Nanobody substitutions against the DUF6922 domain-containing protein, worked step by step

The target is a DUF6922 domain-containing protein from Mucilaginibacter.

Target sequence: MDKPILSKQAFWDVDMDSIDYEKNALFVMESVINSGSLEDFRSIKRFYGDKKIAKTIINTKELGPKEVNFCCHVFKLKLQDFIYPIKKHSPALSADYYGA

Starting nanobody, numbered sequentially along the chain: QVQLQESGGGLVQPGGSLRLSCAASGSISMIFAMGWYRQDPGKGRELVALIIFNGRTEYAGSVKGRFTISRDNAKNTVYLEMSSLKPEDTAVYYCNAERLVFDDDGENFWGQGTQVTVSS

Backbone model:
């Protein structure tokens, strides 16, 4: 399989056939995490593998606290592994929402 | 281990409404999706509604426009608001939760089910 099988719902404003899934891996991962379906998430896990997702997603500038906390649990990351500030438009960076 | 506790089923007349609740407890971190399935006697379980951690919802075509799924993240509880109920909606409704596992397939957890009966 040379590319992941993804729904249009996460990529509604993008020409899916023109995406270079290796060069744009971070964009694809961010789009699925922010707005993808359950099957979209399974598809990127199969295509990239969880280790590549973990190494790539830490470079994000596009995830809020809820999404970052989810990635930490799913991809065995720590908050301090993320290189850039988490987006400040989410109040959900409390342990009460993700860690308890 | 994740435990799911359903409530809110019962007997209702056609055109009526019910609200189902499903509270998750135990090892509830990393629950990726929660939803509702239903089962007629002698048949398999069919998806009714699903809500993902990012807020995205999915519905079976037969319930779209009549049922609404929602989630209270503080309580780890999902709700299914059922309106305009029909006799065809009569079934046992099961809560489901899916947890993602690093470098593996997800884990699925099921409630014991709650009966919904739509009858005159």

The structures and binding outcomes described here are all computed predictions; none has been measured.

Problem: The best design so far is the starting nanobody. In its CDR3, Glu98 forms a salt bridge with the target's Arg42. What happens with p.Glu98Phe, which trades that charge for an aromatic ring?

Solution: The new design is much more likely to bind, by the model, and the substitution is carried forward. Phe98 packs against the target's Leu38 and Arg42, and the whole pose shifts: Ser29 now meets the target's His73, while Ile52 lets go of Ser37 and Leu38. A greasy ring suits Leu38 better than an acid does, which may be part of the reason, but the shift makes the cause hard to isolate.

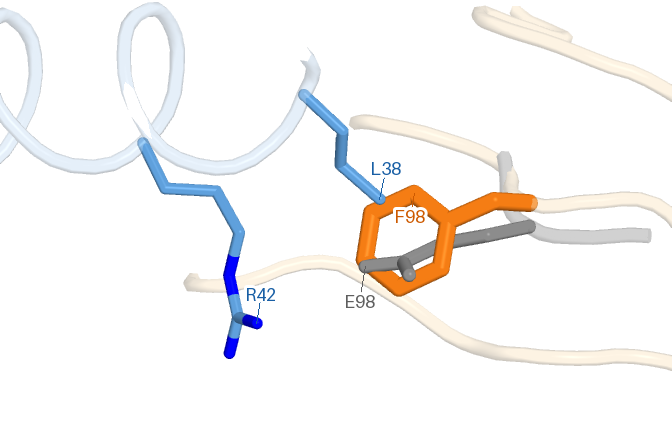
Close-up of p.Glu98Phe, with the old side chain in gray, the new one in orange and the target's Leu38 and Arg42 in blue. Here and below, any dashes link polar atoms that lie close in one sampled model; the discussion ignores those that don't recur across predictions.

Problem: In CDR1, Ser29 now packs against the target's His73. What does p.Ser29Gly do, removing the side chain altogether?

Solution: By the model, this version is less likely to bind, so Ser29 stays. Gly29 keeps no steady contact with the target, and in CDR3 the backbone hydrogen bond from Asp104 to the target's Lys45 goes too. The likely reason is simple: glycine has no side chain to offer His73.

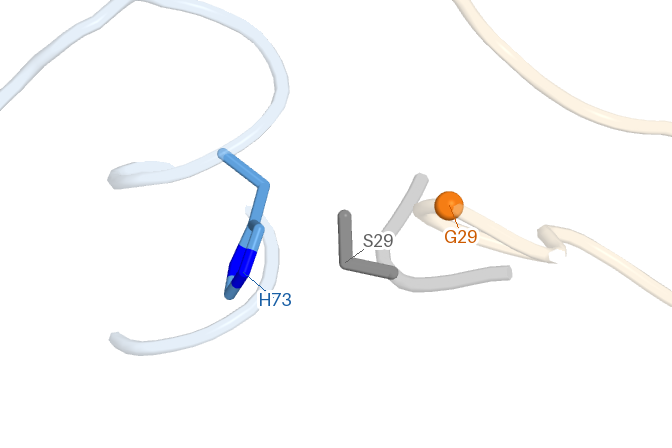
Close-up of p.Ser29Gly, with the target's His73.

Problem: The same serine can instead be made larger and greasier. How does p.Ser29Val fare where Ser29 touches the target's His73?

Solution: It is much less likely to bind, by the model, and is dropped. Val29 has no lasting contact with the target either. Arg56 in CDR2 loses its packing on the target's Asn34 and Ala92, and Asp104 again loses its hydrogen bond to Lys45. Valine cannot hydrogen bond through its side chain as serine can, but the contacts do not show that this is the cause.

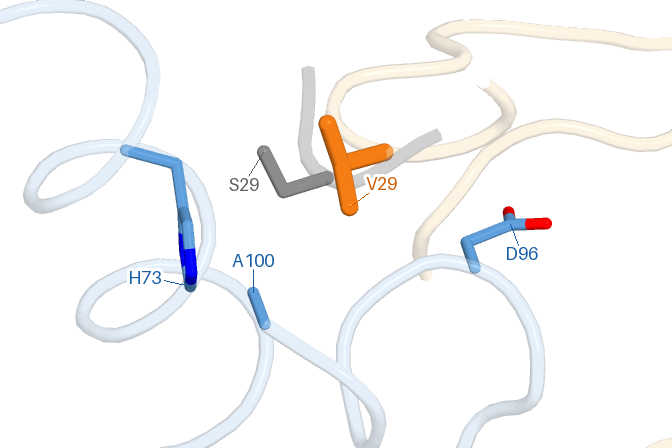
Close-up of p.Ser29Val, with the target's His73, Asp96 and Ala100.

Problem: Asn54 sits in CDR2. Its side chain hydrogen bonds to the backbone of the target's Asn34 and to Glu67, and also packs on Glu67. What follows from p.Asn54Pro?

Solution: The model rates the proline version much less likely to bind, and asparagine is kept. Pro54 packs on the target's Lys66 instead, the pose shifts, and Phe53 next door loses Glu67. New contacts from Ile52 and Glu58 to the target's Leu38 do not make up for this. Proline's side chain cannot form hydrogen bonds, which probably accounts for much of the loss.

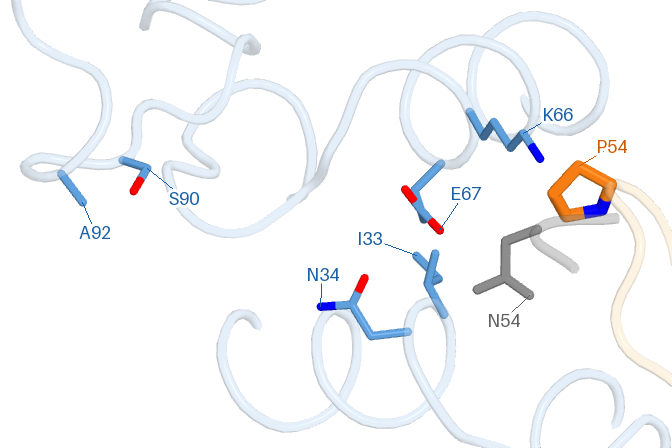
Close-up of p.Asn54Pro, with the target's Ile33, Asn34, Lys66, Glu67, Ser90 and Ala92.

Problem: Phe32 in CDR1 lies against a largely greasy patch of the target: Ser37, Leu38, Phe41 and Phe70. What does the larger aromatic in p.Phe32Trp do there?

Solution: This design is more likely to bind, by the model, and becomes the best design so far. Trp32 packs on the same four target residues. Met30 gains the target's Val74, while Leu100 gives up Phe70 and Val74, and Glu58 loses a hydrogen bond to Gln9. A plausible reason is that tryptophan's larger aromatic surface covers the patch more fully.

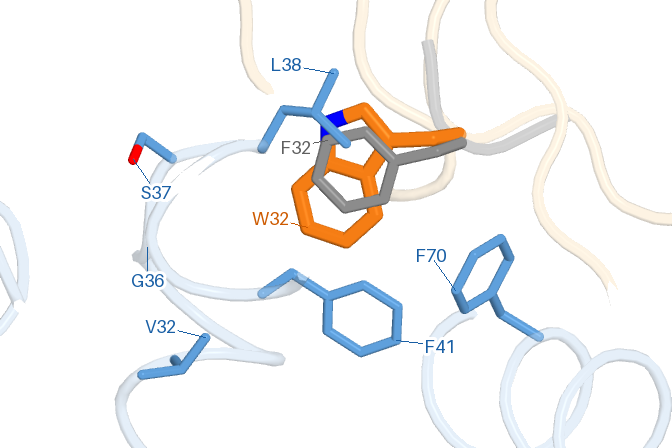
Close-up of p.Phe32Trp, with the target's Val32, Gly36, Ser37, Leu38, Phe41 and Phe70.

Problem: With Trp32 in place, Ser29 still packs on the target's His73. Does p.Ser29Val behave as it did before?

Solution: No. This time it is about as likely to bind as the best design so far, by the model, and nothing is carried forward. Val29 now keeps the contact with His73 that it lacked in the earlier background. That may be why the penalty disappears: what a residue does here depends on its neighbours.

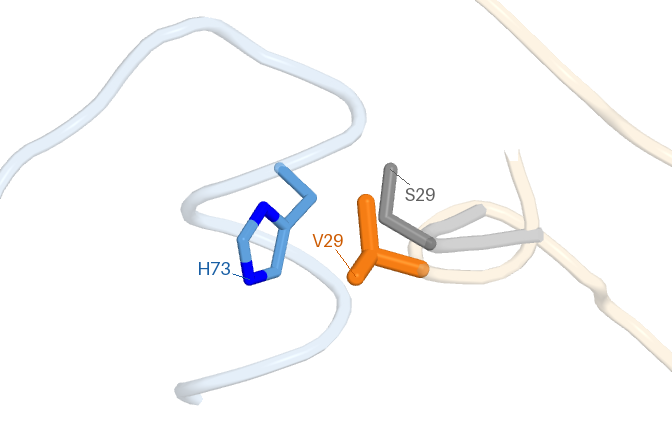
Close-up of p.Ser29Val in the Trp32 background, with the target's His73.

Problem: Met30, in CDR1, packs its long, flexible side chain on the target's His73 and Val74. What if p.Met30Gly takes that side chain away?

Solution: The design without it is more likely to bind, by the model, and Gly30 is carried forward. Glycine makes only light contact with the target's Phe70, His73 and Val74, while Phe53 in CDR2 gains packing on Ile33. Losing bulk may let the neighbouring parts settle better, but the contacts alone do not explain the gain.

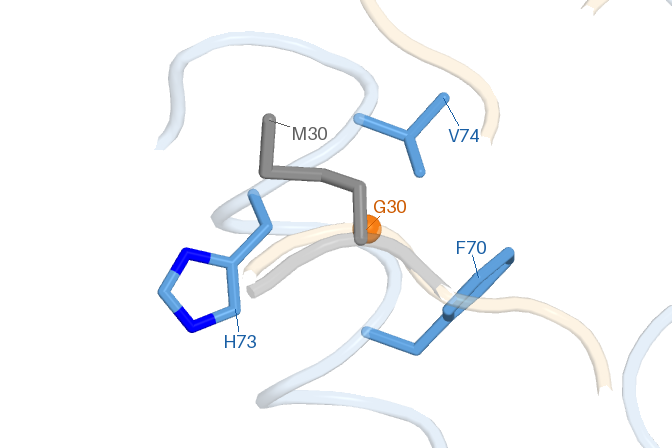
Close-up of p.Met30Gly, with the target's Phe70, His73 and Val74.

Problem: Ile31, also in CDR1, only grazes the target's Phe70. How much does the slightly smaller p.Ile31Val matter?

Solution: Hardly at all: it is about equally likely to bind, by the model, and isoleucine stays. Val31 makes the same slight contact with Phe70. The two side chains are both greasy and close in size, and neither has much to do with the target.

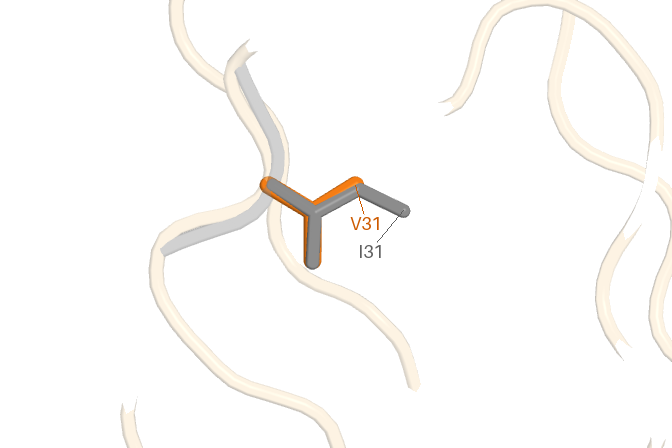
Close-up of p.Ile31Val, where no target residue is close enough to be drawn.

Problem: Asp104 in CDR3 reaches the target's Lys45 with a hydrogen bond from its backbone, not its side chain. Is the side chain's charge needed, or will p.Asp104Ser serve?

Solution: Serine leaves the design about as likely to bind, by the model, so the best design so far keeps Asp104. The backbone hydrogen bond to Lys45 is still there. Since the contact does not come from the side chain, it makes sense that losing the acid costs little.

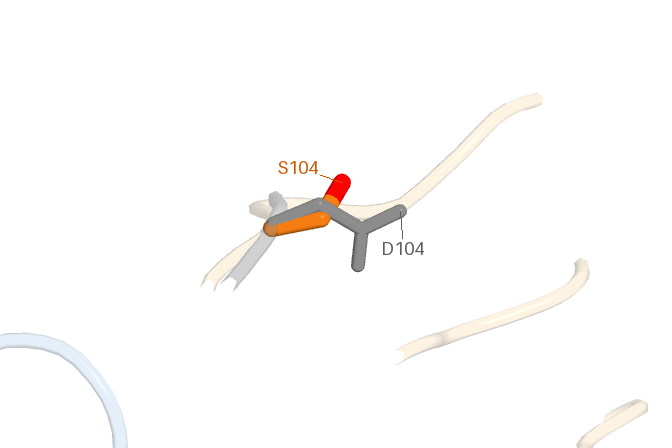
Close-up of p.Asp104Ser, where no target residue is close enough to be drawn.

Problem: Phe53 in CDR2 packs on four target residues: Ile33, Lys66, Glu67 and Phe70. What becomes of the interface with p.Phe53Gly?

Solution: It is much less likely to bind, by the model, and Phe53 is retained. The prediction no longer settles on a reliable placement of the nanobody, so there are no new contacts to interpret. The likely reason is the loss of a large aromatic side chain that touches so much of the target.

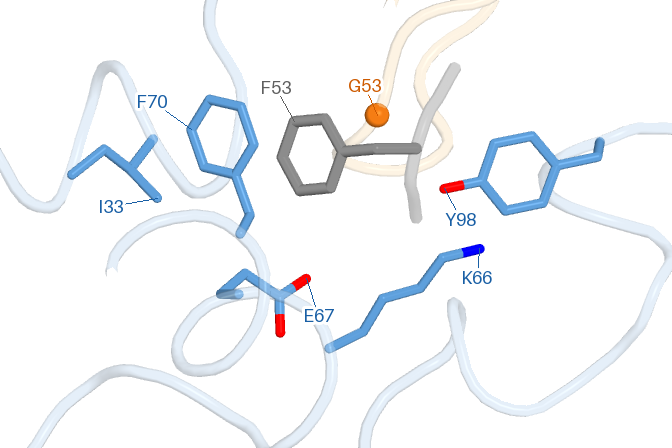
Close-up of p.Phe53Gly, with the target's Ile33, Lys66, Glu67, Phe70 and Tyr98.

Problem: Asn54 still hydrogen bonds to the target's Asn34 backbone and to Glu67. p.Asn54Asp keeps nearly the same shape but adds a negative charge. Does shape suffice?

Solution: Apparently not, since the aspartate version is much less likely to bind, by the model, and is set aside. Asp54 sits close to Glu67, which has the same charge. Phe53 loses Ile33, and Arg56 loses a hydrogen bond to the backbone of Asn34. Repulsion between the two acids is the probable reason.

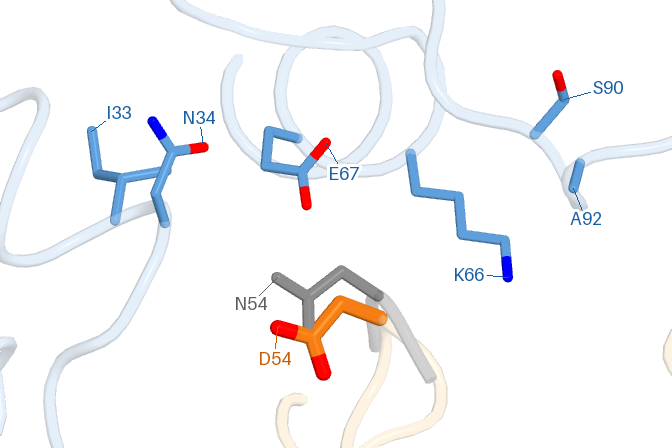
Close-up of p.Asn54Asp, with the target's Ile33, Asn34, Lys66, Glu67, Ser90 and Ala92.

Problem: p.Asn54Thr avoids the charge and stays polar, but gives up the amide that bonds to the target's Asn34 and Glu67. Can threonine stand in?

Solution: Here too the design is much less likely to bind, by the model, and Asn54 remains. Thr54 makes only glancing contact with Ile33, Asn34, Lys66 and Glu67, and Phe53 loses its packing on Ile33. Threonine is polar but shorter and has no amide, which may be why it does not replace asparagine's hydrogen bonds.

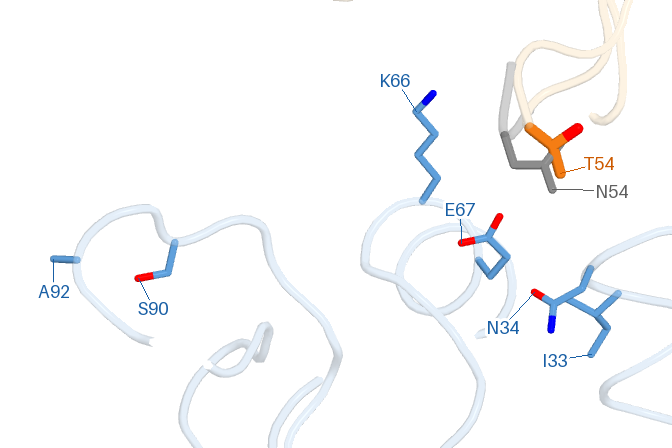
Close-up of p.Asn54Thr, with the target's Ile33, Asn34, Lys66, Glu67, Ser90 and Ala92.

Problem: Leu100 in CDR3 packs on the target's Phe41 and Lys45. What does trimming it with p.Leu100Ala cost?

Solution: Very little, it seems: the result is about as likely to bind, by the model, and leucine is kept. Ala100 rests on Phe41, Phe70 and Val74. Elsewhere the changes run both ways: Asn54 gains Lys66 and Glu58 gains a hydrogen bond to Gln9, while Phe102 and Asp104 each lose a backbone hydrogen bond. These gains and losses may roughly cancel.

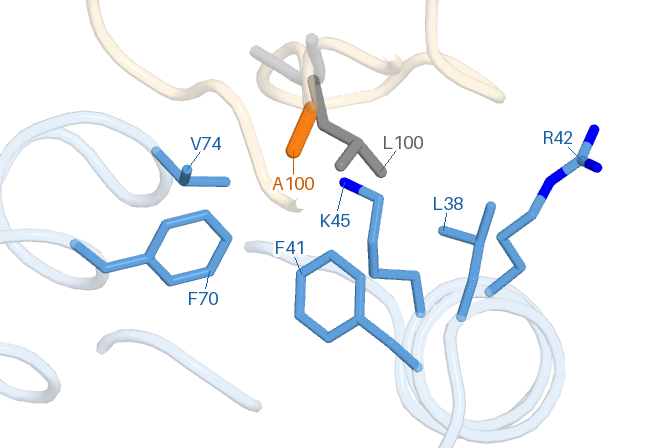
Close-up of p.Leu100Ala, with the target's Leu38, Phe41, Arg42, Lys45, Phe70 and Val74.

Problem: Phe98, brought in at the first step, now packs on the target's Leu38. p.Phe98Tyr keeps the ring and adds a hydroxyl near Arg42. Is that an advantage?

Solution: The model sees no real difference, with tyrosine about as likely to bind, so Phe98 stays. Tyr98 still packs on Leu38, and adds packing on and a hydrogen bond to Arg42. The shared aromatic ring probably matters more here than the extra polar contact.

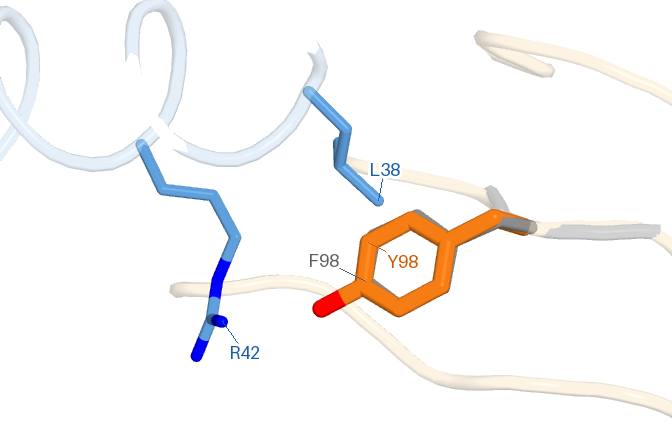
Close-up of p.Phe98Tyr, with the target's Leu38 and Arg42.

Problem: Phe53 comes up again, with its contacts to the target's Ile33, Lys66, Glu67 and Phe70. Does p.Phe53Ala, which leaves a small greasy stub, hold the site?

Solution: It does not; the design is much less likely to bind, by the model, and phenylalanine is kept. As with glycine, the prediction gives no trustworthy placement. A methyl group is probably too small to cover what the ring covered.

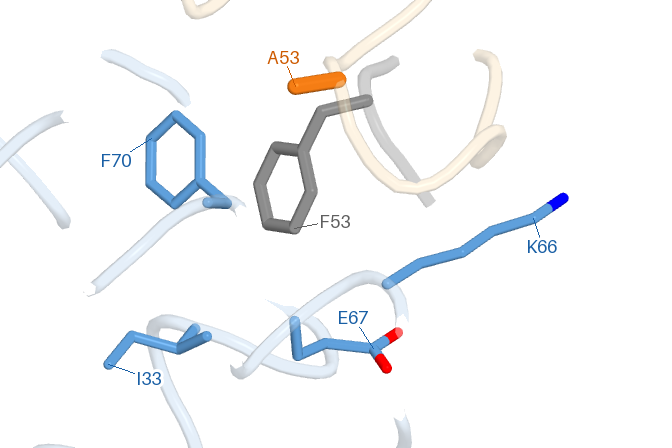
Close-up of p.Phe53Ala, with the target's Ile33, Lys66, Glu67 and Phe70.

Problem: Asp104 accepts serine without loss. Is p.Asp104Gly, with no side chain at all, just as harmless to the backbone hydrogen bond with the target's Lys45?

Solution: Glycine is less likely to bind, by the model, and Asp104 stays. The hydrogen bond to Lys45 is gone, leaving only faint contact with Lys45 and Asp50. Glycine makes a backbone more flexible, so the loop may hold that bond less well.

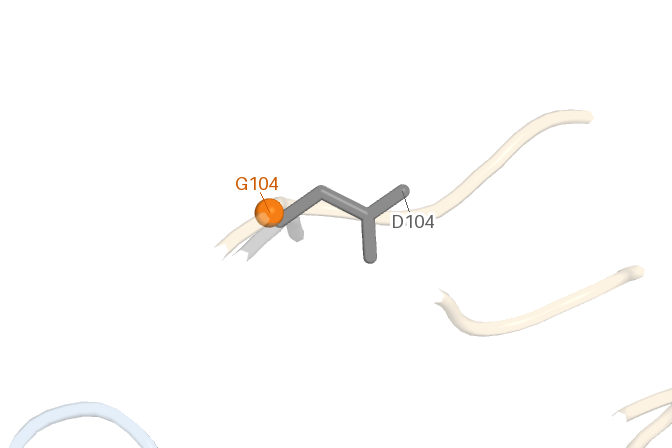
Close-up of p.Asp104Gly, where no target residue is close enough to be drawn.

Problem: Asp103 in CDR3 hydrogen bonds to the target's Asp50 through its backbone, yet its side chain places a like charge close to that same residue. Does p.Asp103Val, which removes the charge, help?

Solution: On the contrary, it is less likely to bind, by the model, and is not carried forward. Val103 keeps the backbone hydrogen bond to Asp50, and the like charge is gone, so the contacts do not explain the drop.

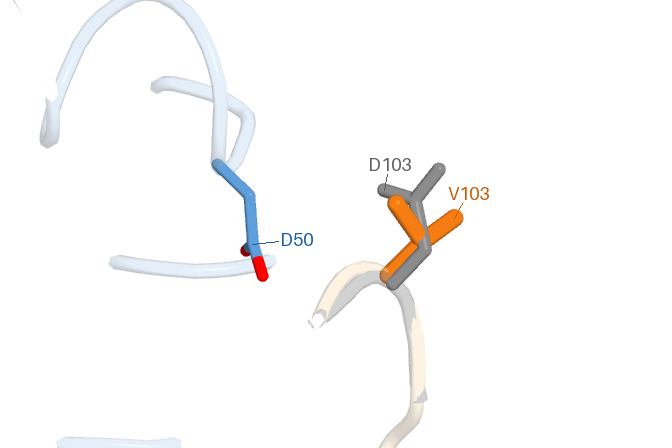
Close-up of p.Asp103Val, with the target's Asp50.

The overall best design therefore carries p.Glu98Phe/p.Phe32Trp/p.Met30Gly, and is much more likely to bind than the starting nanobody, by the model.

Final sequence: QVQLQESGGGLVQPGGSLRLSCAASGSISGIWAMGWYRQDPGKGRELVALIIFNGRTEYAGSVKGRFTISRDNAKNTVYLEMSSLKPEDTAVYYCNAFRLVFDDDGENFWGQGTQVTVSS

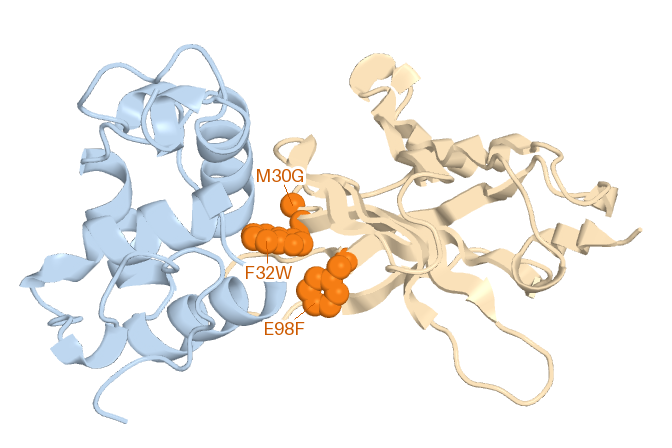
The whole final complex, with the target in pale blue, the binder in pale orange and the side chains that differ from the start as orange spheres.

What do the predictions favor in a binder for this target? Above all, a large aromatic at binder position 53, set among the target's Ile33, Lys66, Glu67 and Phe70; glycine and alanine both fail there. Next to it, position 54 favors asparagine, whose side chain bonds to the Asn34 backbone and Glu67. Avoid proline, threonine and especially an acid facing Glu67.

Position 32 favors a broad aromatic over the target's Leu38, Phe41 and Phe70, with tryptophan ahead of phenylalanine. Position 98 favors an aromatic near Leu38 over an acid, and phenylalanine and tyrosine do equally well, though the pose shift leaves the reason uncertain. Position 30 favors glycine over methionine, for reasons the contacts do not settle.

At position 29, serine is the safe choice: glycine does worse, and valine's effect depends on the background. Position 104 accepts aspartate or serine but not glycine, while 103 favors aspartate over valine. Positions 31 and 100 tolerate a smaller greasy residue. Arg56, Phe102 and Asp105 also make extensive or charged contacts in the final model, but no substitution tests them, so their importance remains open.